Interviewer: The target is chicken Protein S100-A11, with this sequence: MSKVSPTETERCIESLLAVFQRYAGREGDNLKLSKKEFRTFMNTELASFTKNQKDPAVVDRMMKRLDINSDGQLDFQEFLNLIGGIAVACHDALLVQPPHP

The starting minibinder is: SNLIEKLINELEELANSDEDDSEVLGEKAEEVVEMIEESSEKNLPKIREVKAKLRRIIMFAPILPADIIKRVFLRPVRILRQ

The predicted pose of the binder on its target:
């Protein structure tokens, strides 16, 4: 029943879970990301996306958009919605030749 | 159609702008969606597809680099030109 070696997709899923659990466990509820934990995740794991942000409240606004049940924290489903949104944007950008050099 | 040409012009202007604030780009994309919603052509399949892509950009704009957002605006343009 157990696999000898996970597939690449299975490893990607395991890595996303591991990243979530690394940050979600720092301040109490290890099933959800607090705002502080989410900010740390964004600035550590997605630093290339956050280094040019001009408004320090960006994390708060993003959390409000992702926080479907409005409990002030992000569960794993909401975390995956973020990852999926970023992945789709990057994919769309890669498929487009720059229109202006 | 008049809406299609207007949308192409607006989206290309955004893609080619010198704007470096991704949330401003998101706000401008919201204005484009409002233009669609006020049009009698809003339910054309091509227009609905463009609206969906714009809503996705708007959702994630706060954490996307501006140069990524600008390039992503060109996906709806390709749809509109088909």

All structures and outcomes here are computed, with no experimental confirmation.

Step one makes Glu38→Asn, Ile58→Ala and Arg78→Gln in the binder. Glu38 has no steady contact, Ile58's backbone hydrogen-bonds to target Arg65, and Arg78 meets target Val96 and bonds to Leu95's backbone. Is this a gain-of-binding variant?

Designer: Yes, it gains greatly in predicted binding and becomes the reference, the design we build on. Ala58 keeps the backbone bond, Gln78 keeps the Val96 packing, and Asn38 stays off the target. Binder Leu64 shifts from target Ala89 to Ile86. These contacts don't explain so large a gain.

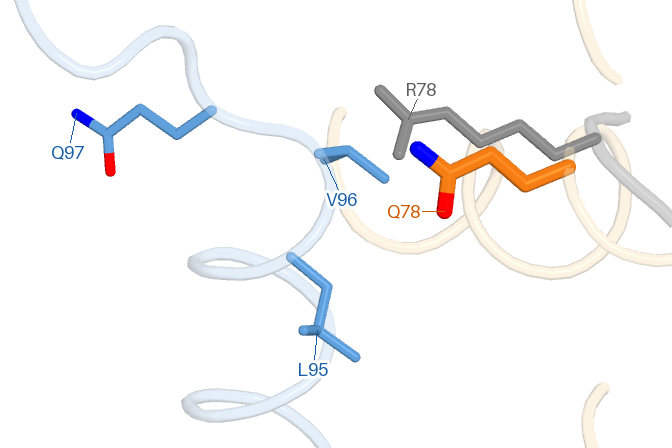
Binder Arg78→Gln beside target Leu95, Val96 and Gln97, with the old side chain gray, the new one orange and target residues blue. These views use one predicted model apiece and draw its polar contacts as dashes; the text goes by what most predictions agree on, which may be fewer bonds.

Interviewer: Step two makes Asp20→Gln and Lys53→His, replacing the salt-bridge partners of target Lys54 and Asp92, respectively. Which way does binding move?

Designer: Neither way, as predicted, so the reference stays. His53 hydrogen-bonds to Asp92, while Gln20 has no lasting partner. New contacts, including a bond from binder Ser22 to target Gln53, may offset the lost bridges.

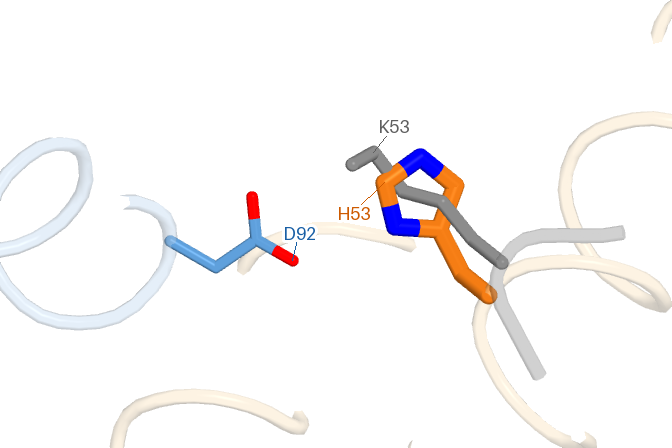
Binder Lys53→His beside target Asp92.

Interviewer: Step three makes Leu54→Ala, Met59→Phe and Ile63→Val. Leu54 has no steady contact, Met59 lies against target Arg65 with a backbone bond to it, and loop residue Ile63 meets target Met42, Met62 and Ile86. Improvement or liability?

Designer: It improves predicted binding, and all three carry forward. Phe59 keeps the Arg65 contacts and adds target Met62, while Val63 keeps the same partners. An aromatic ring and a smaller valine may fit this hydrophobic patch better, though no mutation is isolated.

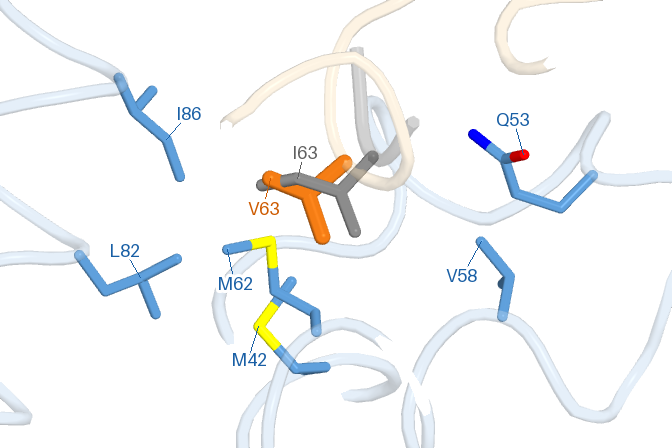
Binder Ile63→Val among target Met42, Met62, Leu82 and Ile86.

Interviewer: Step four makes Ile68→Val and Arg75→Asn in the binder's fourth helix. Ile68 rests on target Ala93, and Arg75 on target Leu95 and Val96. Gain, loss or no change?

Designer: A large predicted loss, so neither is kept. Both new side chains only graze the target, probably because they are too short to cover its surface.

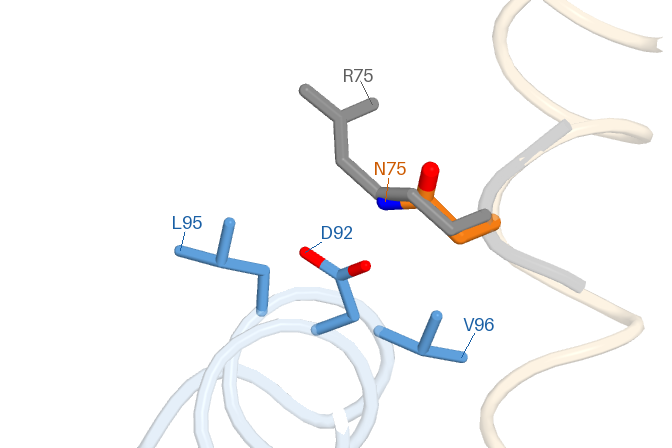
Binder Arg75→Asn beside target Asp92, Leu95 and Val96.

Interviewer: Step five pairs Ile47→Val, which alters a third-helix residue without steady target contact, with Arg75→Asn. Would this bind less well than the reference?

Designer: Yes, far less well in the prediction, and it is dropped. No reliable binding arrangement emerges. The repeated Arg75→Asn is the natural suspect.

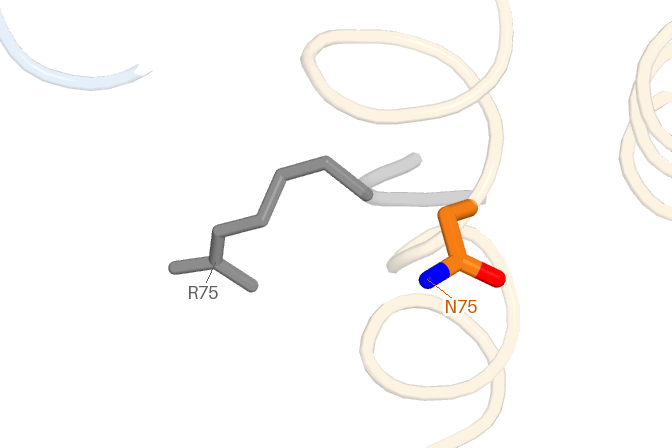
Binder Arg75→Asn, with the old binder overlaid on the new pose and no target residue near enough to draw.

Interviewer: Step six makes Phe59→Ile and Val63→Ile. Phe59 touches target Met62 and Arg65, and Val63 touches target Met42, Met62 and Ile86. Should this count as a gain?

Designer: No, predicted binding falls sharply, and the reference stands. Ile59 meets target Arg65 and Leu66 without the backbone bond, and Ile63 trades target Met42 for Phe49. The binder shifts, losing its Lys53 salt bridge and some Phe60 packing. The two isoleucines may be the wrong shape for the earlier seating.

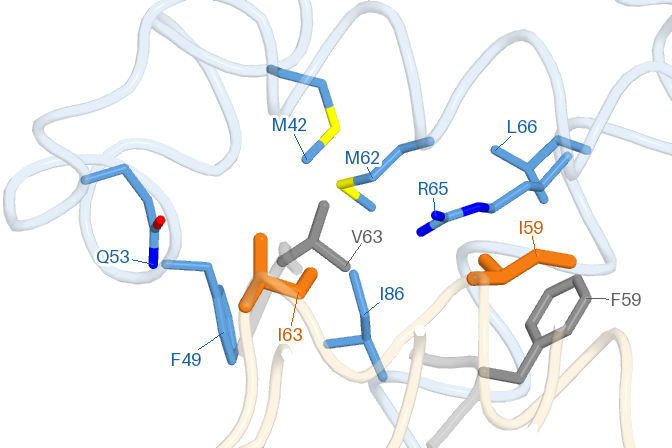
Binder Phe59→Ile and Val63→Ile among target Met42, Phe49, Met62, Arg65 and Leu66.

Interviewer: Step seven combines Lys51→Arg with Arg75→Asn. Lys51, in the third helix, has no regular target partner. In which direction does binding go?

Designer: Steeply downward in the prediction, so both are discarded. The binder cannot be placed with confidence. Asn75 has now lost with three different conservative companions, which strongly suggests that arginine matters here.

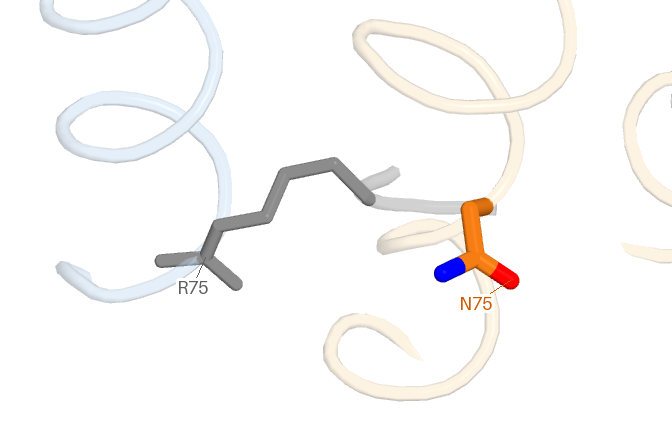
Binder Arg75→Asn, with the old binder superimposed on the new pose and no target residue within drawing range.

Interviewer: Step eight makes Phe59→Ile and Val63→Ile at the hydrophobic patch, plus Gln78→Leu. Gln78 only brushes target Leu95 and Val96. Does this help, or is it a liability?

Designer: It's a major predicted liability and isn't kept. Leu78 finds no steady contact, and the binder shifts again, losing the backbone bonds from positions 58 and 59 to target Arg65. The resemblance to step six points to the isoleucine pair.

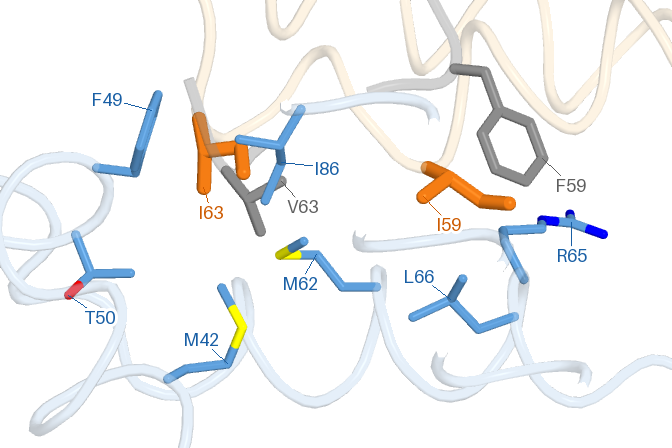
Binder Phe59→Ile and Val63→Ile among target Phe49, Met62, Arg65, Leu66 and Ile86.

Interviewer: Step nine makes Phe60→Glu and Arg75→Met. Phe60 lies against target Met62, Asn81 and Gly85, and Arg75 against target Leu95 and Val96. Gain, loss or no change?

Designer: A heavy predicted loss, with no trustworthy pose, so the reference holds. Putting a carboxylate where a ring covered largely nonpolar surface is probably costly, though losing Arg75 could also contribute.

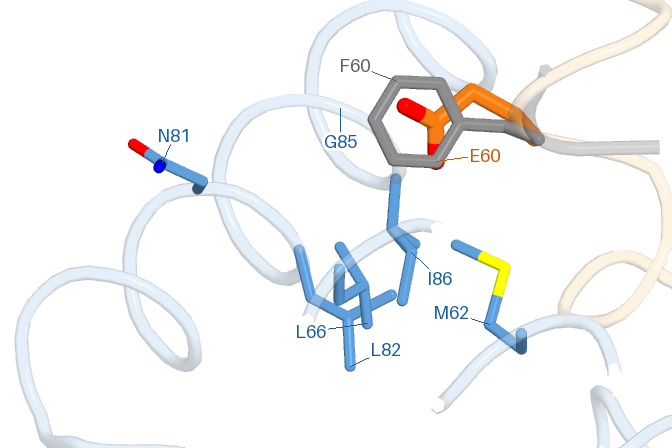
Binder Phe60→Glu among target Met62, Asn81, Leu82 and Gly85.

Interviewer: Step ten makes Ser22→Thr and Ala58→Ile. Ser22, in the second helix, grazes target Gln53, and Ala58, in the third, bonds through its backbone to target Arg65. Would this bind less well?

Designer: Yes, it is expected to bind far less well, and both are dropped. The placement is too uncertain to read contacts. Both new residues branch near the backbone, which may unsettle their helices.

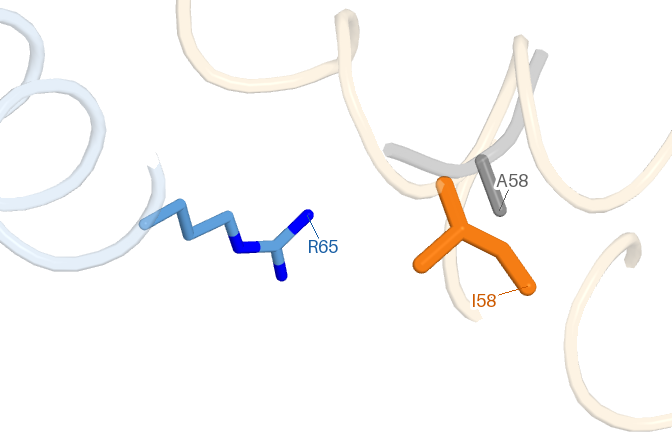
Binder Ala58→Ile beside target Arg65.

Interviewer: Step eleven makes Val63→Ile, at target Met42, Met62 and Ile86, and Arg75→Tyr, at target Leu95 and Val96. Is this a gain-of-binding variant?

Designer: No, it loses predicted binding, so the reference remains. Ile63 adds target Leu82 and Tyr75 adds target Asp92, but binder Phe60, Pro62 and Ile68 each lose some packing. Extra bulk may help locally while disturbing the wider fit.

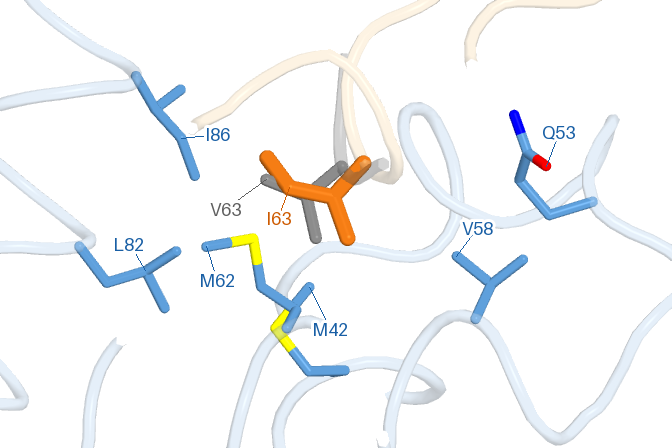
Binder Val63→Ile beside target Met42, Met62, Leu82 and Ile86.

Interviewer: Step twelve makes Pro62→Gly, Val72→Leu and Gln78→Arg. Pro62 touches target Met62 and Arg65, with a backbone bond to Gln53. Val72 sits on target Ala89, Asp92 and Ala93, and Gln78 skims target Leu95 and Val96. Which way does binding move?

Designer: Far downward, as computed, and none is kept. No dependable pose emerges. Glycine may loosen the loop, or leucine may crowd the target helix, but the effects can't be separated.

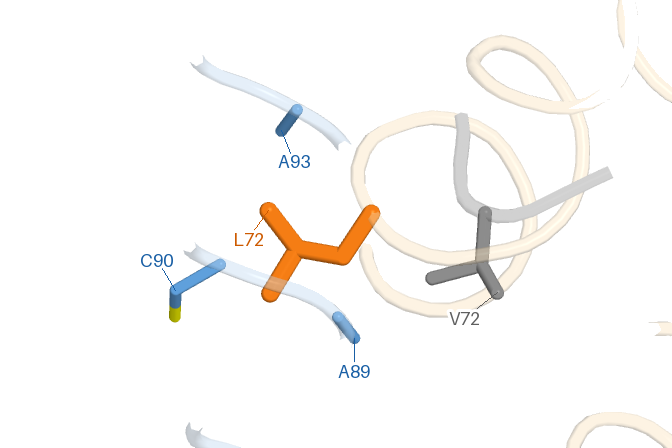
Binder Val72→Leu near target Ala89, Cys90 and Ala93, with the old binder overlaid on the new pose.

Interviewer: Step thirteen makes Ser22→Tyr and Ala58→His, where serine grazes target Gln53 and alanine's backbone bonds to target Arg65. Improvement or liability?

Designer: It improves predicted binding slightly and becomes the reference. Tyr22 lies against target Gln53 and Val58 and hydrogen-bonds to target Asp55 and Arg61, while His58 keeps the backbone bond. Tyrosine's ring and hydroxyl plausibly suit this mixed polar and nonpolar surface, although histidine may share the credit.

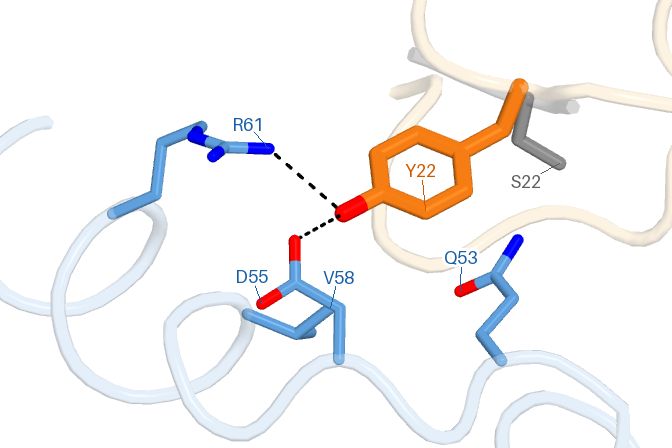
Binder Ser22→Tyr among target Gln53, Asp55, Val58 and Arg61.

Interviewer: Step fourteen makes Phe59→Leu, Val63→Ile and Leu74→Glu. Phe59 now touches target Arg65 and Leu66, Val63 meets target Met42, Met62, Leu82 and Ile86, and Leu74 rests on target Val96. Gain, loss or no change?

Designer: A large predicted loss, so the reference stays. The binder has no convincing placement. Reshaping the central packing could be responsible, as could putting a charge beside Val96.

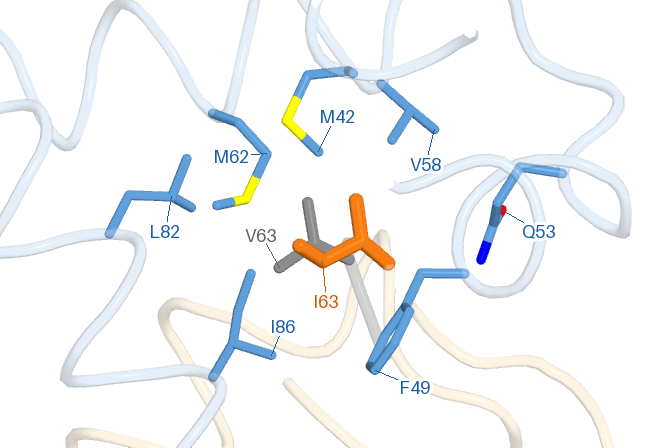
Binder Val63→Ile among target Met42, Phe49, Met62, Leu82 and Ile86.

Interviewer: Which design is best overall?

Designer: The one from step thirteen, carrying Ser22→Tyr, Glu38→Asn, Leu54→Ala, Ile58→His, Met59→Phe, Ile63→Val and Arg78→Gln. It is predicted to bind far better than the start, with moderate confidence in its interface.

Its sequence is: SNLIEKLINELEELANSDEDDYEVLGEKAEEVVEMIENSSEKNLPKIREVKAKARRIHFFAPVLPADIIKRVFLRPVQILRQ

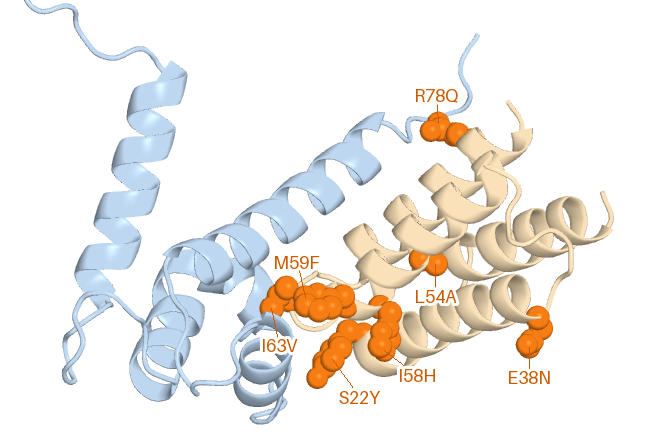
The final complex, with the target pale blue, the binder pale orange and side chains that differ from the start as orange spheres.

Interviewer: What does this target want from a binder?

Designer: The mutations come in groups, so single-position preferences are inferred. The predictions favor a hydrophobic center, with binder Phe59 against target Arg65 and Leu66, binder Phe60 against target Asn81, Leu82 and Gly85, and a loop holding Pro62 and a compact Val63 over target Met62. Binder Leu64 and Pro65 cover target Phe49.

Along the fourth helix, they favor nonpolar Ile68, Val72 and Leu74 and the long, positive Arg75, covering the target from Ala89 to Val96. Binder Lys53 pairs with target Asp92, and binder Tyr22 may add a little. Binder position 58 bonds through its backbone and accepts alanine or histidine.

They disfavor binder variants with asparagine at 75, isoleucine at 58 or at both 59 and 63, glutamate at 60 or 74, or glycine at 62 alongside a larger residue at 72.